Interviewer: The target is an HTH-like domain-containing protein from Vibrio: MEICSNEKCGKAFKVFVSGAGFVGGEELEDIDCPYCKQTVRRERTSGTYLESKLDVHKALNESSSIRDFAEVLRAMYQDAPRGEQVLMIHLFGIKFGEVIRTKNISISTLVTEARMSTNYVTELNKGIGLAKYVQLKERT

The starting nanobody, numbered sequentially like the target, is: EVQLVESGGGLVQPGRSLTLSCAASGFTNFRASTGWYRQAPGKQRELVAAIWVSRISTADSVKGRFTISRDNAKNSIYLQMNSLRPEDTALYYCAAYNILLDILYWGQGTQVTVSS

A model of the two together, with the target as the first chain:
């Protein structure tokens, strides 16, 4: 449980640190408040944190942080082409459904952490359910 | 096809500033994970700064001097480099991750040389 250090915010939130091995040293990671975006603290890690941040699939497979999943969901939703927001929610569910299920991540909490309407819980569940039967095409 | 094109490099004196730009094309919606890397002669490529949605991470060696930003409407990311030092001399690469394809795309790089 973290409390935002910004005196004008002060809200509580949970932090789950994703970690990966880092060859050649340690790096500081900023932990930002999800409400006011102020950096709450910095944390040293021995992982390949910066590479893991760019390789989203690897990062989520290694993460135990619901916040990491929520940020990816929000990014896919926000960056969706016009009229494809729900499609991107389905694609997120298809892509990461097994990891979400294996890590026992609450779907309603994930949508809430992504700061998305709770109306999308049903759509994300549909995508996760499809993951058992479909996979994304490779582009050639 | 996906293309990342860097610009803004050049030769500058120590203490000066440069802004690098990276224009992305061919991406379908996944600019959640972008960043700048650099490689000095004889050294390994290293990450300089990265953006993950609202999280920004910056290498310790440039923290406080370099700032990454993104303009989603223009499909572009930027690296503002202030207080440049000779050790910042390197080929700077833009990188972006396509979440659907699990591919990390690279630009061809733009040279930054900091010398008197």
């Amino acid at each position: 449980m973290e409390i935002c250090s910004n005196e004008k915010c002060g809200k509580a939130f949970k932090v789950f640190v994703s970690g990966a091995g880092f060859v050649g040293g340690e790096e500081l990671e900023d932990i930002d408040c999800p409400y006011c975006k102020q950096t709450v603290r910095r944390e040293r890690t021995s992982g390949t944190y910066l590479e893991s941040k760019l390789d989203v699939h690897k990062a989520l497979n290694e993460s135990s942080s619901i916040r990491d999943f929520a940020e990816v969901l929000r990014a896919m939703y926000q960056d969706a082409p016009r009229g494809e927001q729900v499609l991107m929610i389905h694609l997120f569910g298809i892509k990461f459904g097994e990891v979400i299920r294996t890590k026992n991540i609450s779907i309603s909490t994930l949508v809430t952490e992504a700061r998305m309407s709770t109306n999308y819980v049903t759509e994300l569940n549909k995508g996760i359910g499809l993951a058992k039967y479909v996979q994304l095409k490779e582009r050639t | 096809e996906v293309q990342l094109v860097e610009s803004g490099g050049g030769l500058v004196q120590p203490g000066r500033s440069l802004t690098l730009s990276c224009a992305a094309s061919g991406f379908t919606n996944f600019r959640a994970s972008t960043g700048w890397y650099r490689q000095a002669p004889g050294k390994q490529r290293e990450l300089v700064a990265a953006i993950w949605v609202s999280r920004i991470s910056t290498a310790d060696s440039v923290k406080g001097r370099f700032t990454i930003s993104r303009d989603n409407a223009k499909n572009s990311i930027y690296l503002q480099m202030n207080s440049l030092r000779p050790e910042d001399t390197a080929l700077y690469y833009c990188a972006a991750y396509n979440i659907l394809l699990d591919i990390l795309y690279w630009g061809q790089g733009t040279q930054v040389t900091v010398s008197s």

Designer: The structures and binding effects here are computed predictions, not experimental findings.

Interviewer: Which binds more tightly, the starting nanobody or a design with F30P and S57D?

Designer: Neither; they are predicted to be about equal, so the start remains the working design. In CDR1, F30 lies against the target's M76 and M88, whereas proline rests on target D79. CDR2 position 57 only grazes target K53 as either residue.

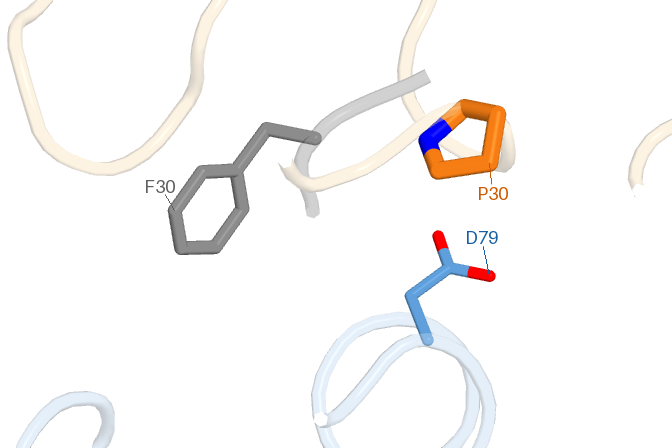
F30P beside target D79, with the old binder laid onto the new pose, the old side chain gray, the new orange and the target blue. Dashes in these pictures mark polar contacts in a single prediction; the description keeps to bonds found in a majority of the models.

Interviewer: If the working design acquires S57R and D102A, which way does binding move?

Designer: Downward, in the prediction. R57 finds no steady partner, while alanine in CDR3 gives up D102's salt bridge to target K95 and hydrogen bond to target H57. That loss is a plausible cause, though the mutations come together.

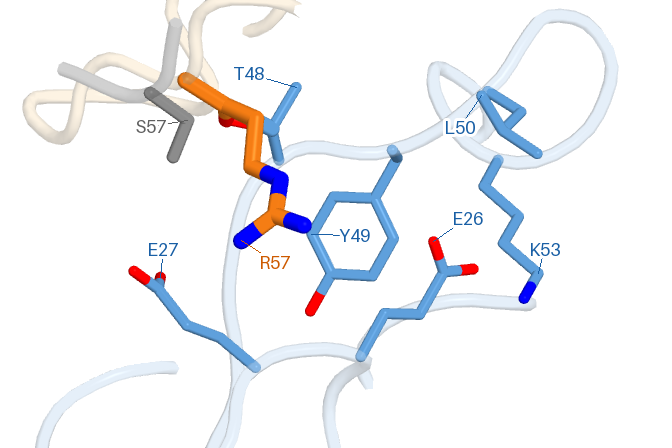
S57R near target E26, E27, L50 and K53.

Interviewer: What do you expect N29G and W52V to do?

Designer: Strengthen predicted binding greatly, and both enter the working design. The CDR2 tryptophan spans target K53, A59, L60 and V72; valine sits against target L54 instead. Glycine in CDR1 drops a contact with target P81. The binder shifts, and its framework Y37 hydrogen-bonds to the backbone of target L50. Less bulk may let it settle better, but neither mutation can take sole credit.

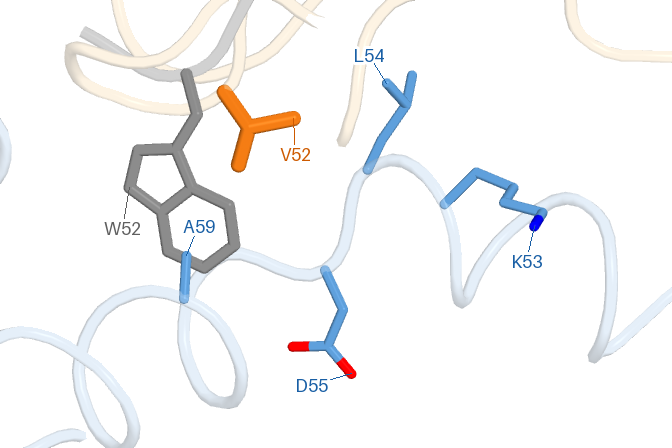
W52V near target K53, L54 and A59, with the old binder laid onto the new pose.

Interviewer: Compare S33A plus V52N with the working design. Which binds more tightly?

Designer: The working design, by a wide predicted margin. Both new residues still touch target L54, but alanine lacks the hydroxyl through which CDR1's S33 bonds to that leucine's backbone. Asparagine also puts a polar amide against a hydrophobic side chain, which may add to the cost.

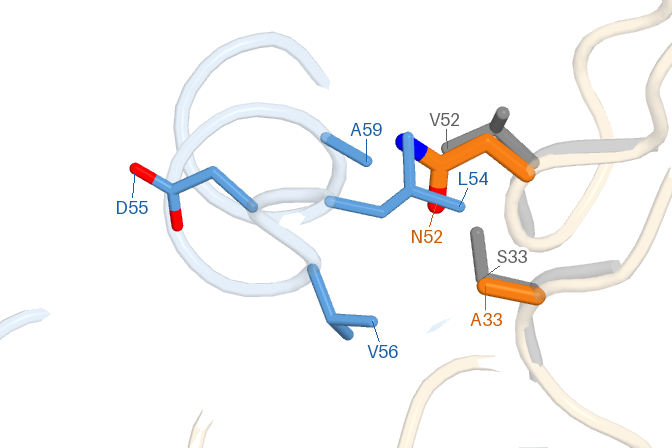
V52N and S33A around target L54 and V56, with the old binder overlaid.

Interviewer: Suppose it gains F30N and V52F. Where does binding go?

Designer: Sharply down, as modelled. N30 meets target M76 and D79, where F30 now only brushes D79, and F52 reaches beyond target L54 to V56 and A59. But the pose moves, and binder R31 loses its salt bridge to target D79. The ring may be too bulky for this spot.

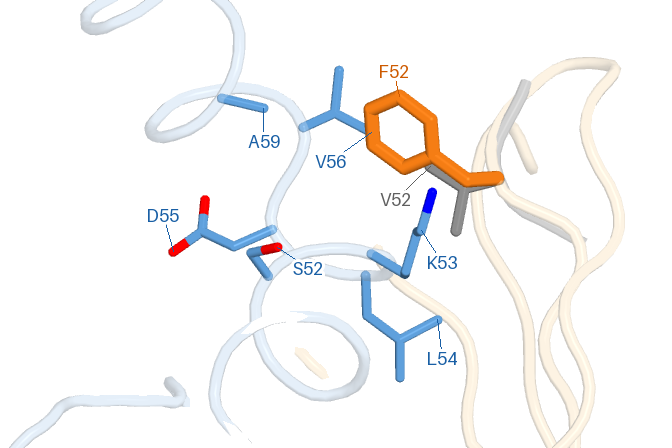
V52F beside target L54, V56 and A59, with the old binder overlaid.

Interviewer: What would R31K and L100Y do to binding, if anything?

Designer: I expect them to weaken it greatly. In CDR1, R31 touches target A75 and pairs with D79; lysine loses both and sits near the target's positive R115. In CDR3, tyrosine keeps L100's contacts with target M88 and L91 but loses M76. Leucine may fit that hydrophobic patch better.

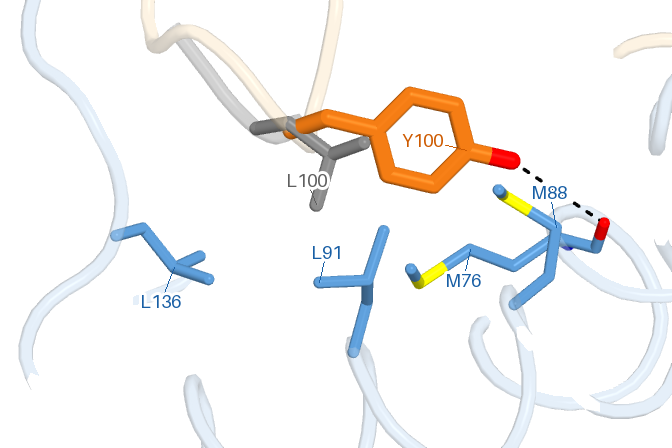
L100Y among target M76, M88, L91 and L136.

Interviewer: Which holds the target more tightly, the working design or one with S33I and I103Y?

Designer: The working design is predicted to, by far. CDR3 position 103 touches target R139 either way. I33, however, trades the hydrogen bond to target L54 for contact with V56, and binder Y37 loses its backbone bond too. Those polar links may set the pose.

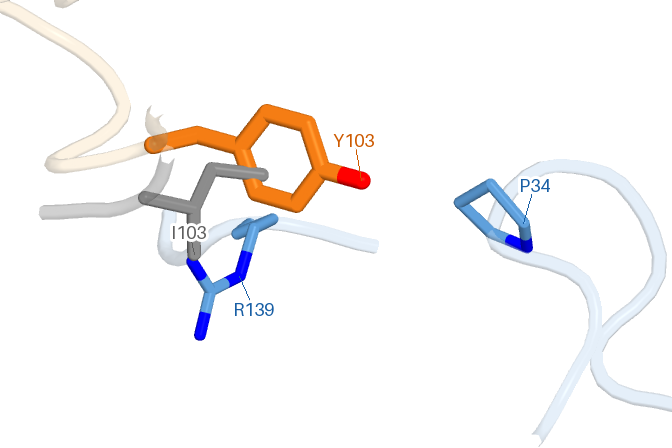
I103Y near target P34 and R139, with the old binder overlaid.

Interviewer: With T34I and L104Y added, which direction does binding take?

Designer: A steep predicted fall. CDR1 position 34 hardly reaches target L54 before or after. In CDR3, L104 nestles against target L50, E51 and L54; tyrosine gains a bond to E51's backbone but leaves L50, as does binder W106. Uncovering that leucine may outweigh the new bond.

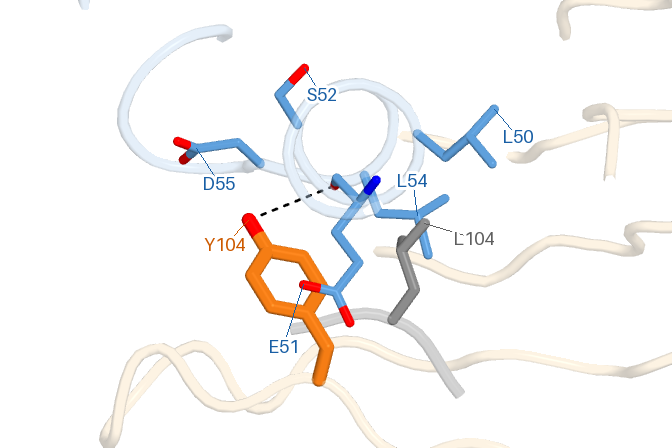
L104Y beside target L50, E51 and L54.

Interviewer: What effect do you expect from A32V and Y97N?

Designer: Stronger predicted binding, so both join the working design. In CDR1, alanine only skims the target, while valine reaches its hydrophobic V72. In CDR3, Y97 lies across target E51, L54, D55 and V56; asparagine replaces that with a hydrogen bond to L54's backbone. Binder T28 also gains bonds to target D79, although R31 loses its salt bridge there. Either mutation, or both, could supply the gain.

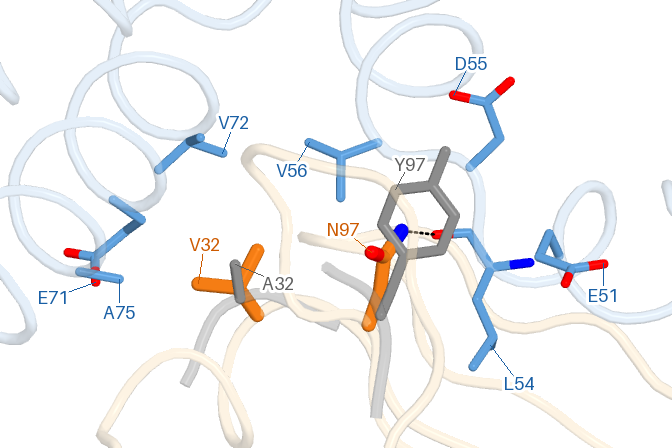
Y97N and A32V with target L54, D55, V56 and V72.

Interviewer: Set V52M with D102G against that design. Which binds better?

Designer: The working design, and the computed gap is large. V52 now touches target L54, V56 and A59, and methionine loses V56. Glycine removes D102's possible repulsion with target D55, but also its salt bridge to K95. The shifted binder loses hydrogen bonds to target D79 as well.

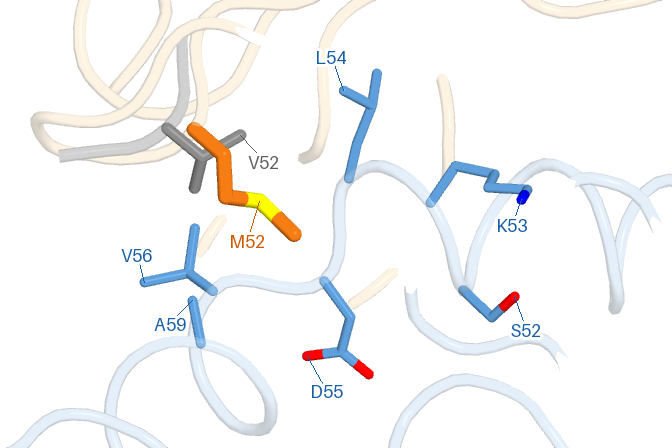
V52M beside target L54, V56 and A59.

Interviewer: If S33V and A95W come in, how does binding move?

Designer: Far downward, by prediction. Valine cannot make serine's bond to target L54. CDR3's A95 scarcely touches that leucine, while tryptophan meets target A12, and the binder framework swings onto target M1 and I3. A lost anchor and added bulk may both displace it.

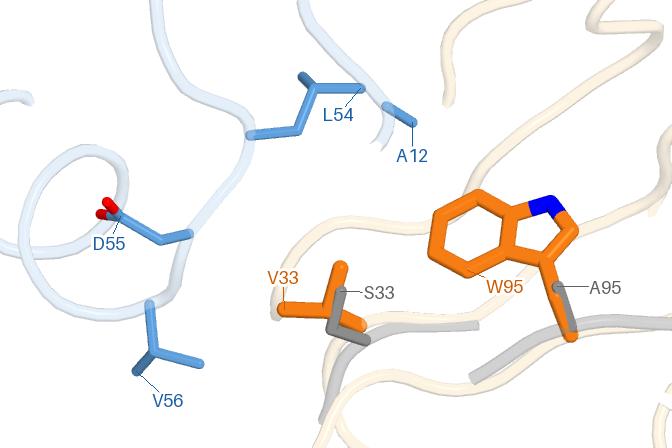
S33V and A95W with target A12, L54 and V56, with the old binder overlaid.

Interviewer: What should F27I and L104F do to binding strength?

Designer: Weaken it, the prediction says. In CDR1, F27 rests on target D79, which isoleucine hardly reaches, and neighbouring T28 loses its bonds to that aspartate. F104 keeps target E51 and L54 but loses L50, as tyrosine does, suggesting that rings fit less well here.

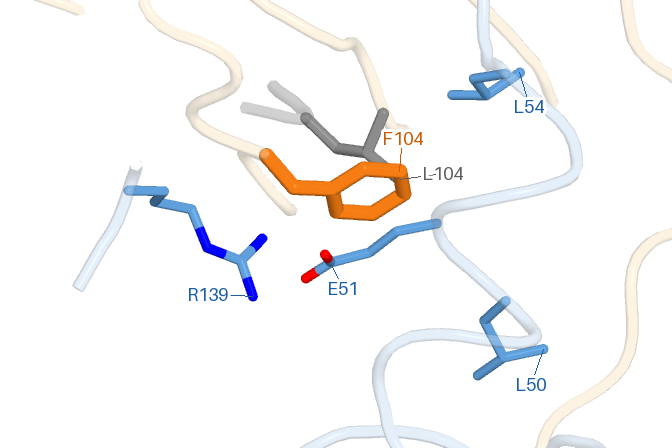
L104F near target L50, E51 and L54.

Interviewer: Between the working design and one with S33Y and L101Y, which binds more tightly?

Designer: The working design is far ahead as modelled. Y101 in CDR3 makes fuller contact with target R139 than leucine does. But Y33 lies against target L54 and V56 without the backbone bond; its hydroxyl presumably sits too far out to replace serine's. Binder T28 and Y37 also lose hydrogen bonds.

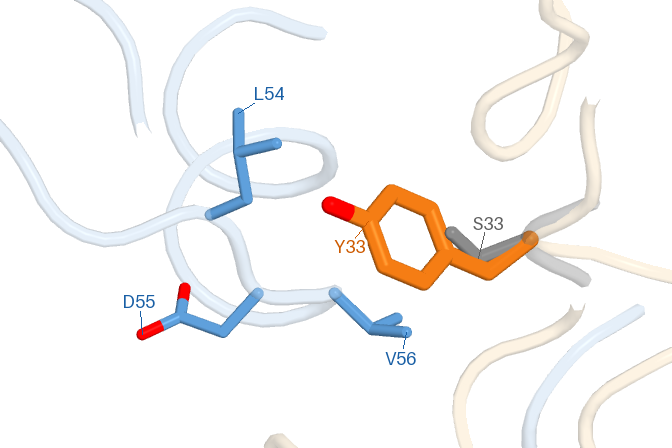
S33Y beside target L54, D55 and V56, with the old binder overlaid.

Interviewer: Suppose the mutations are S33D and R55I. Which way does binding go?

Designer: It is predicted to drop a long way. D33 touches target V56 and loses the bond to L54. In CDR2, isoleucine swaps R55's salt bridge to target E62 for a nonpolar contact with A59. Binder Y37 also comes away from target L50 and L54.

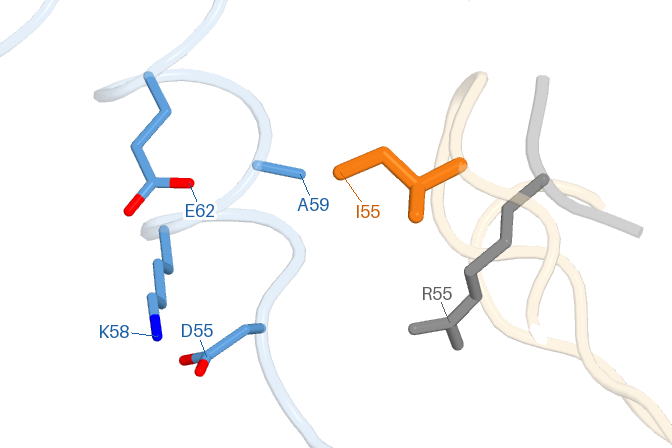
R55I near target K58, A59 and E62.

Interviewer: What do you expect from S33M and V53H?

Designer: Much weaker predicted binding. Methionine removes the hydroxyl that bonds to target L54, and histidine replaces a CDR2 valine lying against target D68. No reliable pose emerges, so new contacts cannot explain the result.

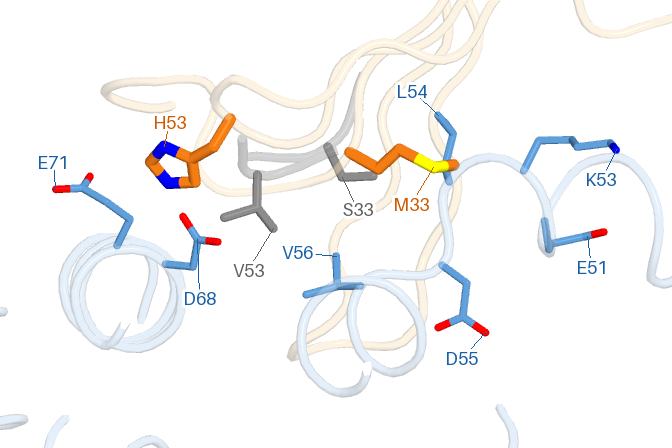
V53H and S33M near target L54 and D68, with the variant laid onto the earlier design's pose.

Interviewer: Which design is best overall?

Designer: The one carrying N29G, A32V, W52V and Y97N, confidently modelled and predicted to bind far better than the start: EVQLVESGGGLVQPGRSLTLSCAASGFTGFRVSTGWYRQAPGKQRELVAAIVVSRISTADSVKGRFTISRDNAKNSIYLQMNSLRPEDTALYYCAANNILLDILYWGQGTQVTVSS

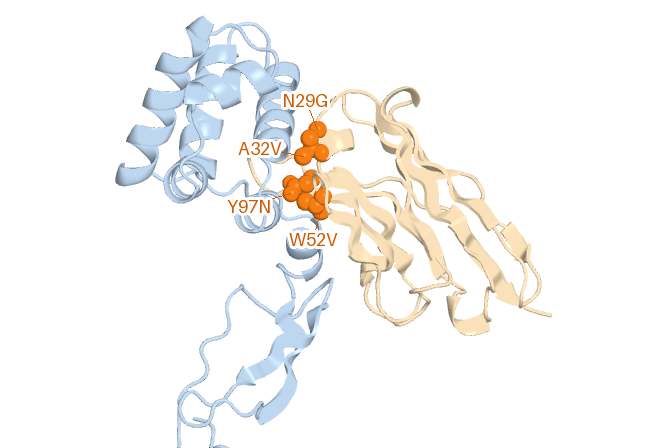
The final complex, with the target pale blue, the binder pale orange and the changed side chains as orange spheres.

Interviewer: What does this target want from a binder?

Designer: The predictions favor small polar side chains, binder S33 and N97, bonding to the backbone of target L54. Around them they favor aliphatic residues: V52 against target L54, V56 and A59, V32 against target V72, L104 against target L50, and I99 and L100 on the patch around target M76. Binder Y37 bonds to target L50's backbone and CDR1 to target D79, while binder R55 and D102 pair with target E62 and K95.

They disfavor replacing binder S33, putting larger or polar residues at 52, placing rings at 100 or 104, and removing the charge at 55 or 102. Because the mutations come in pairs, each of these preferences remains an inference.